User: The target is a Chitinophaga transcriptional regulator of the HxlR family: MKGLMSDKAAVAEVNTGEKCSYENSQDAVRSIRDAFDAIQGRWTLPILISLAYEPKRFMQLSRDIPGISDKILSRELKQMEMNQLLCRTSSEEFSSVVEYALTQHGRSVEKLMKELKTWGDTHRKQILGR
The starting nanobody is: DVQLVESGGGLVQPGGSLRLSCAYSGSIIYLVSLDWYRQAPGKERELVAGISVQGLFEADSTNYADSVKGRFTISRDSAKNTVYLQMNSLKPEDTAVYYCNAELWRGSSKENYWGQGTQVTVSS

In silico complex, binder last:
Amino acid sequence: MKGLMSDKAAVAEVNTGEKCSYENSQDAVRSIRDAFDAIQGRWTLPILISLAYEPKRFMQLSRDIPGISDKILSRELKQMEMNQLLCRTSSEEFSSVVEYALTQHGRSVEKLMKELKTWGDTHRKQILGR
Amino acid sequence: DVQLVESGGGLVQPGGSLRLSCAYSGSIIYLVSLDWYRQAPGKERELVAGISVQGLFEADSTNYADSVKGRFTISRDSAKNTVYLQMNSLKPEDTAVYYCNAELWRGSSKENYWGQGTQVTVSS
């Protein structure tokens, strides 16, 4: 029945642009949610920012991130390691000095963080009227 | 294993220009600096130009030896893992082997890696 095809075209012509675009957008929403799931923790970005400079021992991270408890920091580091954003490194010698370092995957988040900062600055100005 | 390979050297007349390239490869996650050094015969190796990697939300900084300021420009293309030295208004005093250097964190220590060098000769 050709009338059904005409009805779909008329609906698309009138109001359906947003709904038609959302089928391709569903894959994008999933991908964006996956990204948020990896970095949305309260402490994840502060830890990434601290480690962007150099590898650090646990106590260096604790000092760099005001307000985080050692218990929470330990938990967040384990979660970030499971998400492959960072890894533990150790010296080759008998020293058991453990440092945390970004992986290449963790390093790759930097472009996202820069874009988020830019957008966030613009958003705050928009909301505050300045 | 980190490797650096320089290219772009050659013979050029005074006042001419050359562009050196340094391709770097290997596991480079914690880059501290990318630098060009040079060594003329009988002289010590000297810094020519450098890029120091700053914090995540800070632009990289550049520095130059006084003898090359205004004539040389250092830049990098992170997508190509390449650092460049654009050398303009070349003088015979610029004749040297030019070396690329990368400083990076390797575990808990900073380590330096050097290329093999490329010859630049400025003469009539």
Where do they meet?

Expert: The site spans the target's helical Ile49–Tyr53, loop residues Glu54 and Pro55, strands and loops from Thr89 to Thr103, and the Gln104–Lys117 helix. Numbering is sequential along each chain, not an antibody scheme. All structures and outcomes here are model predictions, untested by experiment. Each round alters the parent, the best design so far.

User: How should G55P/E111R rank against the parent?

Expert: Above it in predicted binding, so both substitutions stay. In CDR2, Gly55 only grazes target Tyr53, whereas proline packs against Ala52 and Tyr53 and may stiffen the loop. In CDR3, Glu111 has no steady partner, but arginine forms a salt bridge with target Glu92. Either could help.

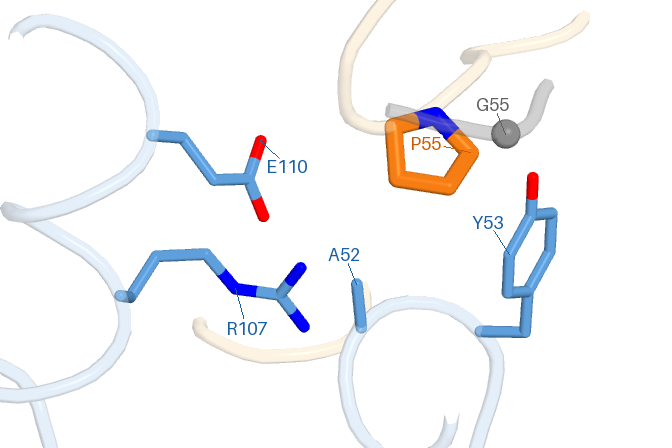
G55P near target Ala52 and Tyr53, with the old side chain gray, the new orange and target residues blue. In every panel, a dashed line is a polar contact in that particular model; the discussion ignores those that don't recur across predictions.

User: Predict how I29V/E58D/W105Y/S109E affects complex formation.

Expert: It is predicted to be favored, and all four carry forward, with credit unresolved. CDR1's Val29 trades side-chain packing on target Arg107 for Leu102. Asp58 and Tyr105 add hydrogen bonds to target Tyr53 and Glu54, respectively. Glu109 bonds to target Glu92's backbone, despite their like charges.

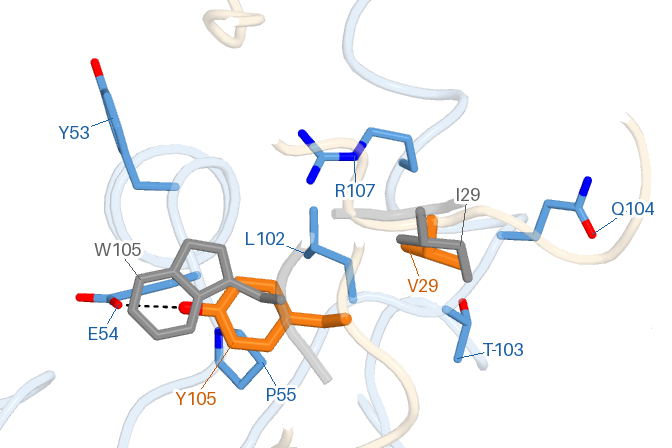
I29V and W105Y with target Glu54, Pro55, Leu102 and Thr103.

User: Would I regret ordering V29I/P55G?

Expert: Probably; predicted binding gets much worse. Ile29 loses target Leu102 and Thr103, and Gly55 gives up proline's packing. Binder Leu56 and Asp58 also lose hydrogen bonds, suggesting that proline positions its neighbors.

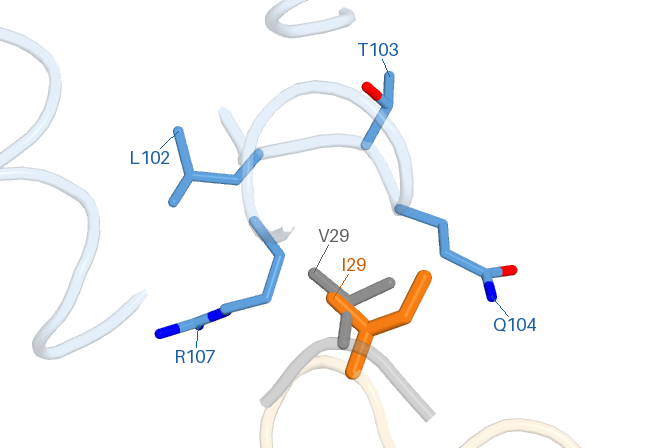
V29I beside target Leu102, Thr103 and Gln104.

User: Would Y30W/F57V/D58F/S108T be expected to bind less well?

Expert: Yes, far less well, with no reliable arrangement predicted. The parent's Tyr30 lies among many target residues and bonds to the Leu51 and Leu102 backbones, which bulkier tryptophan may not manage. The other three substitutions also replace contacting residues, so the cause is unclear.

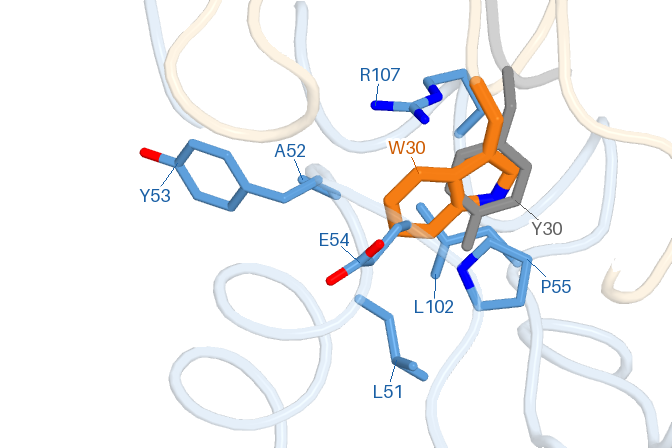
Y30W laid onto the parent's pose, near target Leu51 and Leu102.

User: Does L56N/G107L make the binder less sticky in the model?

Expert: Yes, it is predicted to be much less sticky. Leu56 packs against target Ile49, Ala52, Glu110 and Met113. Asparagine bonds to Ile49's backbone but loses the other three packing contacts, perhaps being too polar for this largely greasy patch. Leu107, like glycine, only brushes the target.

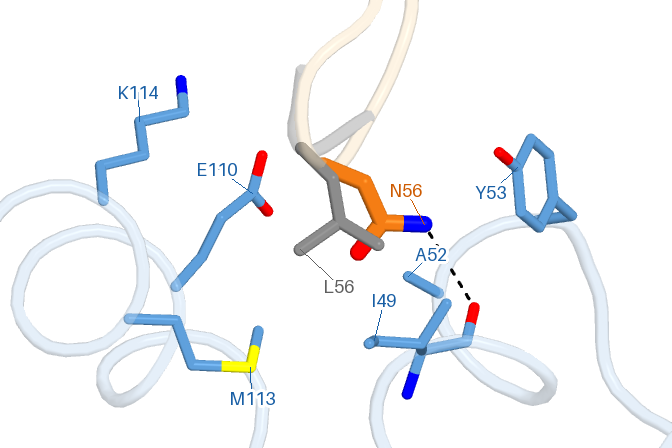
L56N among target Ile49, Ala52, Glu110 and Met113.

User: Is V29H/Y30F an upgrade?

Expert: No, it is a large predicted downgrade, without a dependable pose. Phenylalanine lacks the hydroxyl that bonds Tyr30 to the target backbone, and histidine may fit poorly where valine meets target Leu102–Gln104.

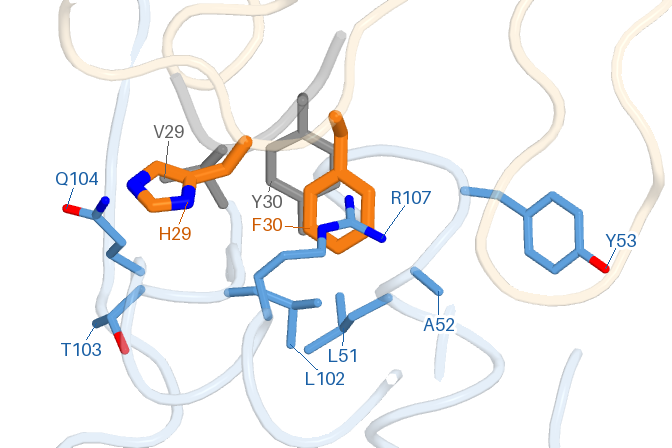
V29H/Y30F overlaid on the parent's pose, near target Leu51, Leu102 and Thr103.

User: Where does Y30F/P55D/G107S/E109L rank?

Expert: Far below the parent in predicted binding, and the model cannot place it confidently. It removes Tyr30's hydroxyl, the proline against target Ala52 and Tyr53, and the glutamate bonding to target Glu92. Any could matter.

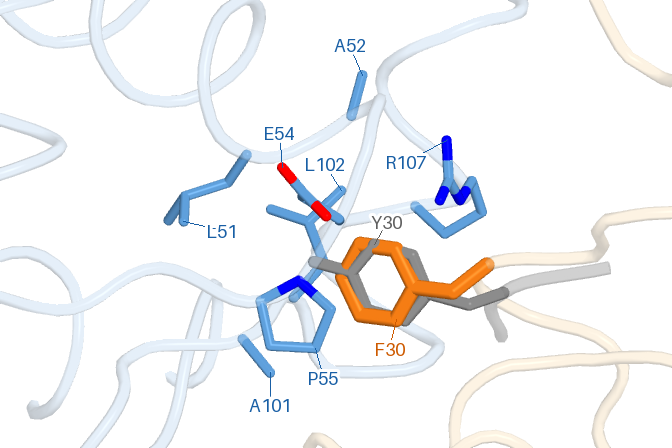
Y30F laid onto the parent's pose, beside target Leu51 and Leu102.

User: What does Y105K/G107E do to complex formation?

Expert: It is predicted to be strongly disfavored, leaving no trustworthy pose. Lysine could pair with target Glu54, but lacks the ring that Tyr105 rests on Glu54 and Pro55. Replacing Gly107 may also restrict how CDR3 bends.

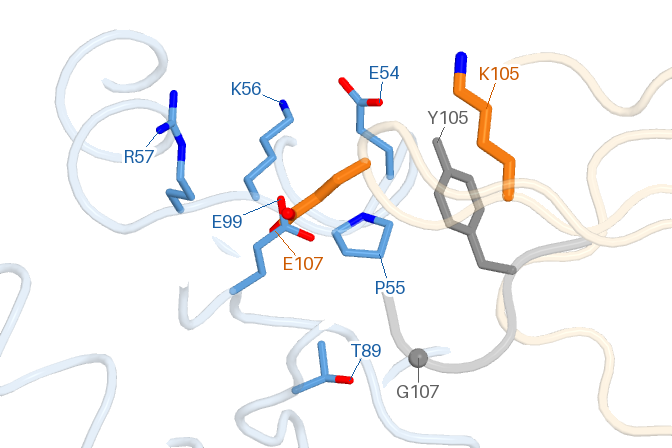
Y105K/G107E overlaid on the parent's pose, near target Glu54, Pro55 and Thr89.

User: Is S27N/F57I/E109S/R111K an order I'd regret?

Expert: Probably; expected binding drops sharply. Ile57 loses phenylalanine's packing on target Met113, Lys114 and Lys117, making only a backbone bond to Lys114. Asn27 and Ser109 have no steady contacts. Lys111 keeps the salt bridge, so the losses likely lie elsewhere.

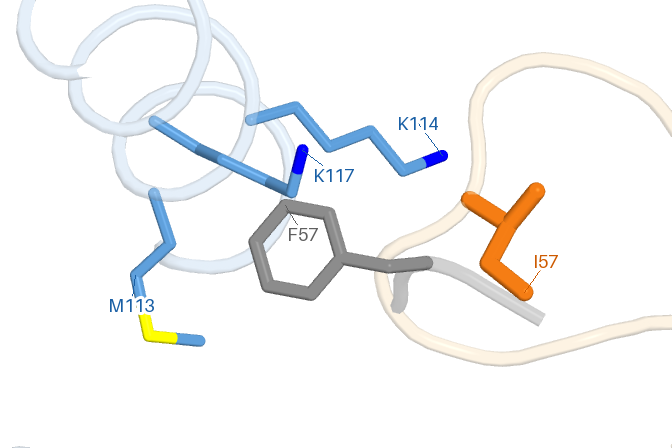
F57I beside target Met113, Lys114 and Lys117.

User: Would F57Y/E109H bind less well in the model?

Expert: Yes, far less well by prediction, and its placement is uncertain. Tyrosine's hydroxyl may be unwelcome where Phe57 meets the target helix, or histidine may disrupt Glu109's contacts with target Ser91 and Glu92.

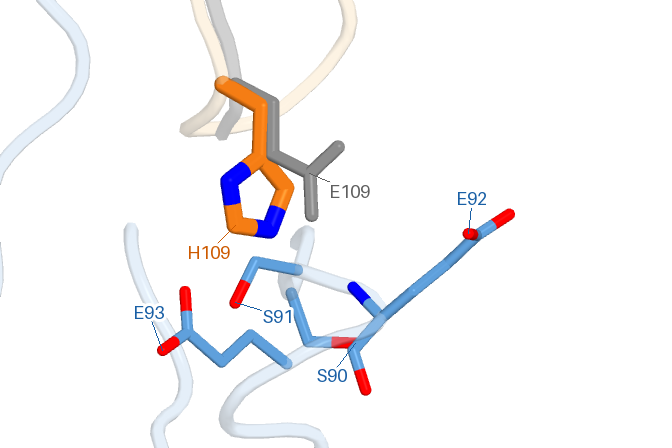
E109H laid onto the parent's pose, beside target Ser91 and Glu92.

User: Does Y30E/F57L/Y105P/G107S reduce predicted stickiness?

Expert: Yes, the predicted loss is large, and no convincing complex emerges. Three aromatic rings that pack against the target disappear together, plausibly removing too much contact surface.

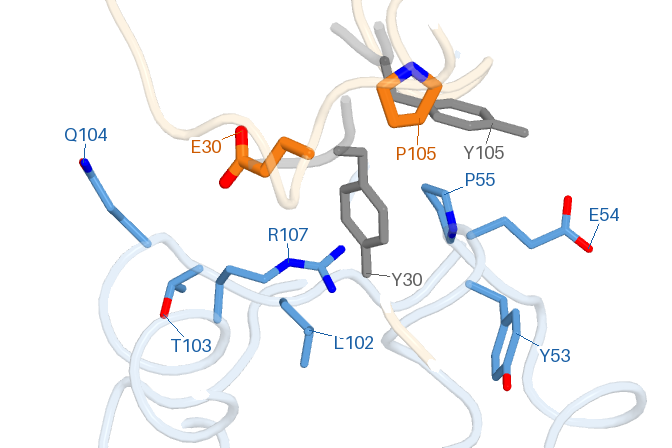
Y30E and Y105P overlaid on the parent's pose, near target Glu54, Pro55 and Leu102.

User: Is V29I/L56W/E109R/R111Y an upgrade?

Expert: No, it is a predicted downgrade. Arg109 takes over the salt bridge to target Glu92 as Tyr111 lets go, but binder Ser108 loses its packing on target Ser90 and Ser91. Trp56 loses target Ala52. Ile29 keeps valine's contacts here, so isoleucine itself may not explain round three.

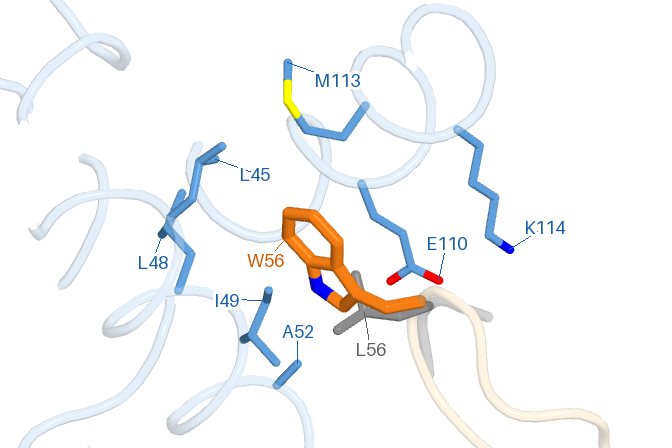
L56W among target Ile49, Ala52, Glu110 and Met113.

User: How does Y30F/G107V rank?

Expert: Far below the parent in predicted binding, with no secure pose. Tyr30's bonds to the target backbone are again a suspect, though branched valine could also strain CDR3 where glycine sits.

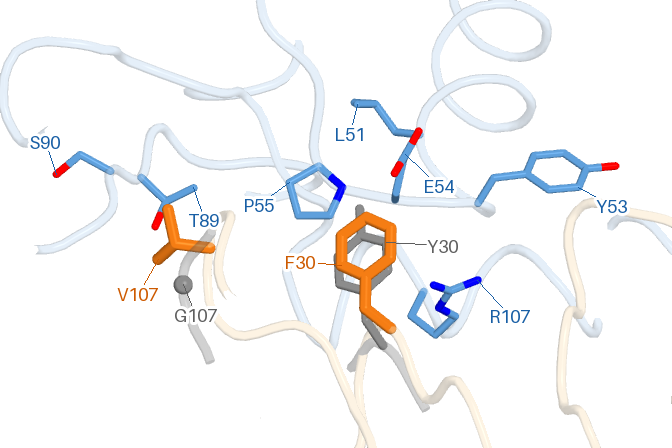
Y30F/G107V laid onto the parent's pose, near target Leu51, Pro55 and Thr89.

User: Predict the effect of S108R/E109P on complex formation.

Expert: It is predicted to be disfavored. Arg108 turns serine's hydrogen bond with target Glu99 into a salt bridge and reaches target Pro55, but leaves Ser90 and Ser91. Pro109 has no steady contact, and binder Tyr30 loses some packing. The new charge pair apparently cannot compensate.

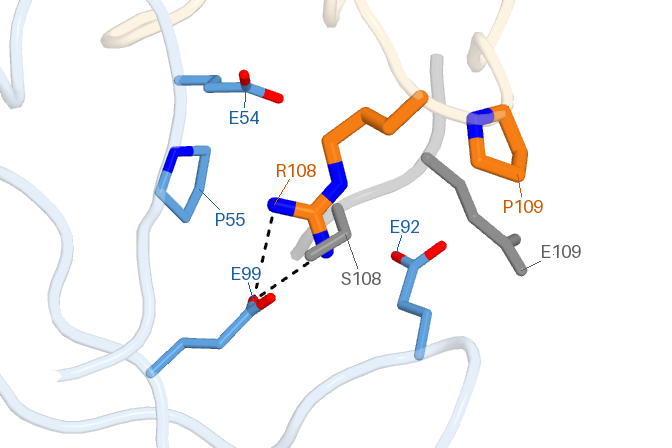
S108R/E109P near target Glu92 and Glu99, with the old binder laid onto the new pose.

User: Would I regret ordering V29Q/F57D?

Expert: Probably; modelled binding is much worse. Gln29 only skims target Leu102 and Gln104, and Asp57 hardly reaches target Lys114. Both positions seem to need nonpolar packing, even with lysines available to attract aspartate.

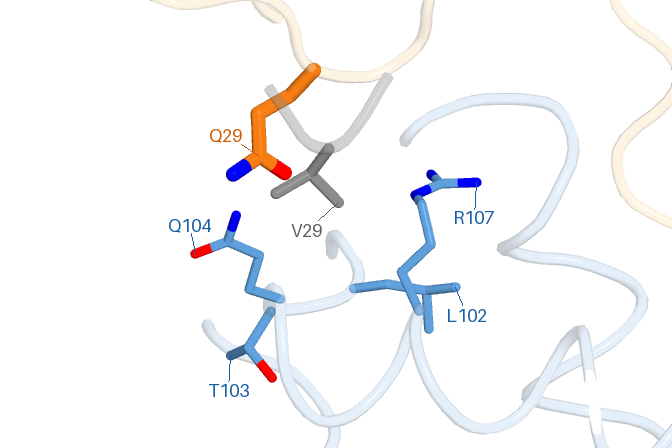
V29Q beside target Leu102, Thr103 and Gln104.

User: Would F57W/R106A be expected to bind less well?

Expert: No, it is predicted to bind better, and both substitutions stay. Trp57 keeps target Lys117 and trades Met113 and Lys114 for Ile49, while binder Leu56 shifts from Met113 to Tyr53. The larger ring may bridge the two helices better. Neither Arg106 nor alanine makes steady contact, but an indirect effect remains possible.

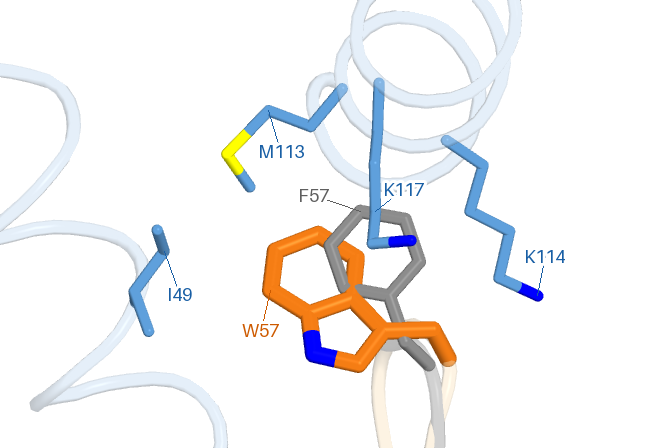
F57W among target Ile49, Met113, Lys114 and Lys117.

User: Which design is best overall?

Expert: That last variant, with a confidently modelled interface and far better predicted binding than the start: DVQLVESGGGLVQPGGSLRLSCAYSGSIVYLVSLDWYRQAPGKERELVAGISVQPLWDADSTNYADSVKGRFTISRDSAKNTVYLQMNSLKPEDTAVYYCNAELYAGSEKRNYWGQGTQVTVSS

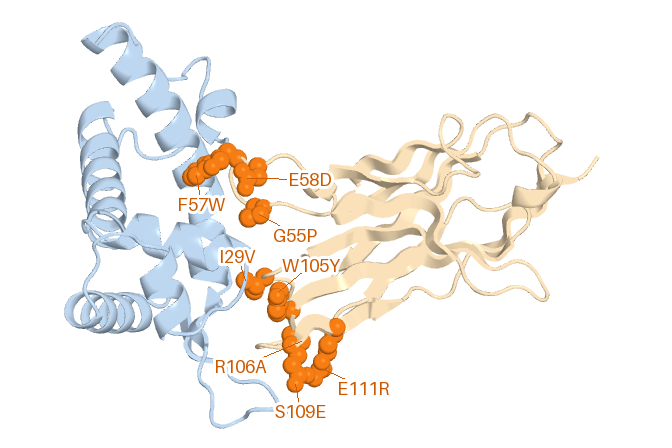
The final complex, with target pale blue, binder pale orange and side chains changed from the start as orange spheres.

User: What does this target want from a binder?

Expert: The predictions favor a nonpolar and aromatic core. Binder Tyr30 bonds to the target's Leu51 and Leu102 backbones, with compact Val29 alongside. Pro55, Leu56 and Trp57 cover target Ile49, Ala52, Tyr53 and the neighboring helix.

Around that core, they favor polar partners: Asp58 for target Tyr53, Tyr105 for Glu54, small Ser108 for Ser90, Ser91 and Glu99, Glu109 for Glu92's backbone, and a positive charge at 111 for its side chain.

They argue against replacing binder Tyr30 or Gly107, putting polar residues at 29 or 56, shrinking 57, or trading packing for a salt bridge. Because substitutions always come in groups here, each preference remains an inference.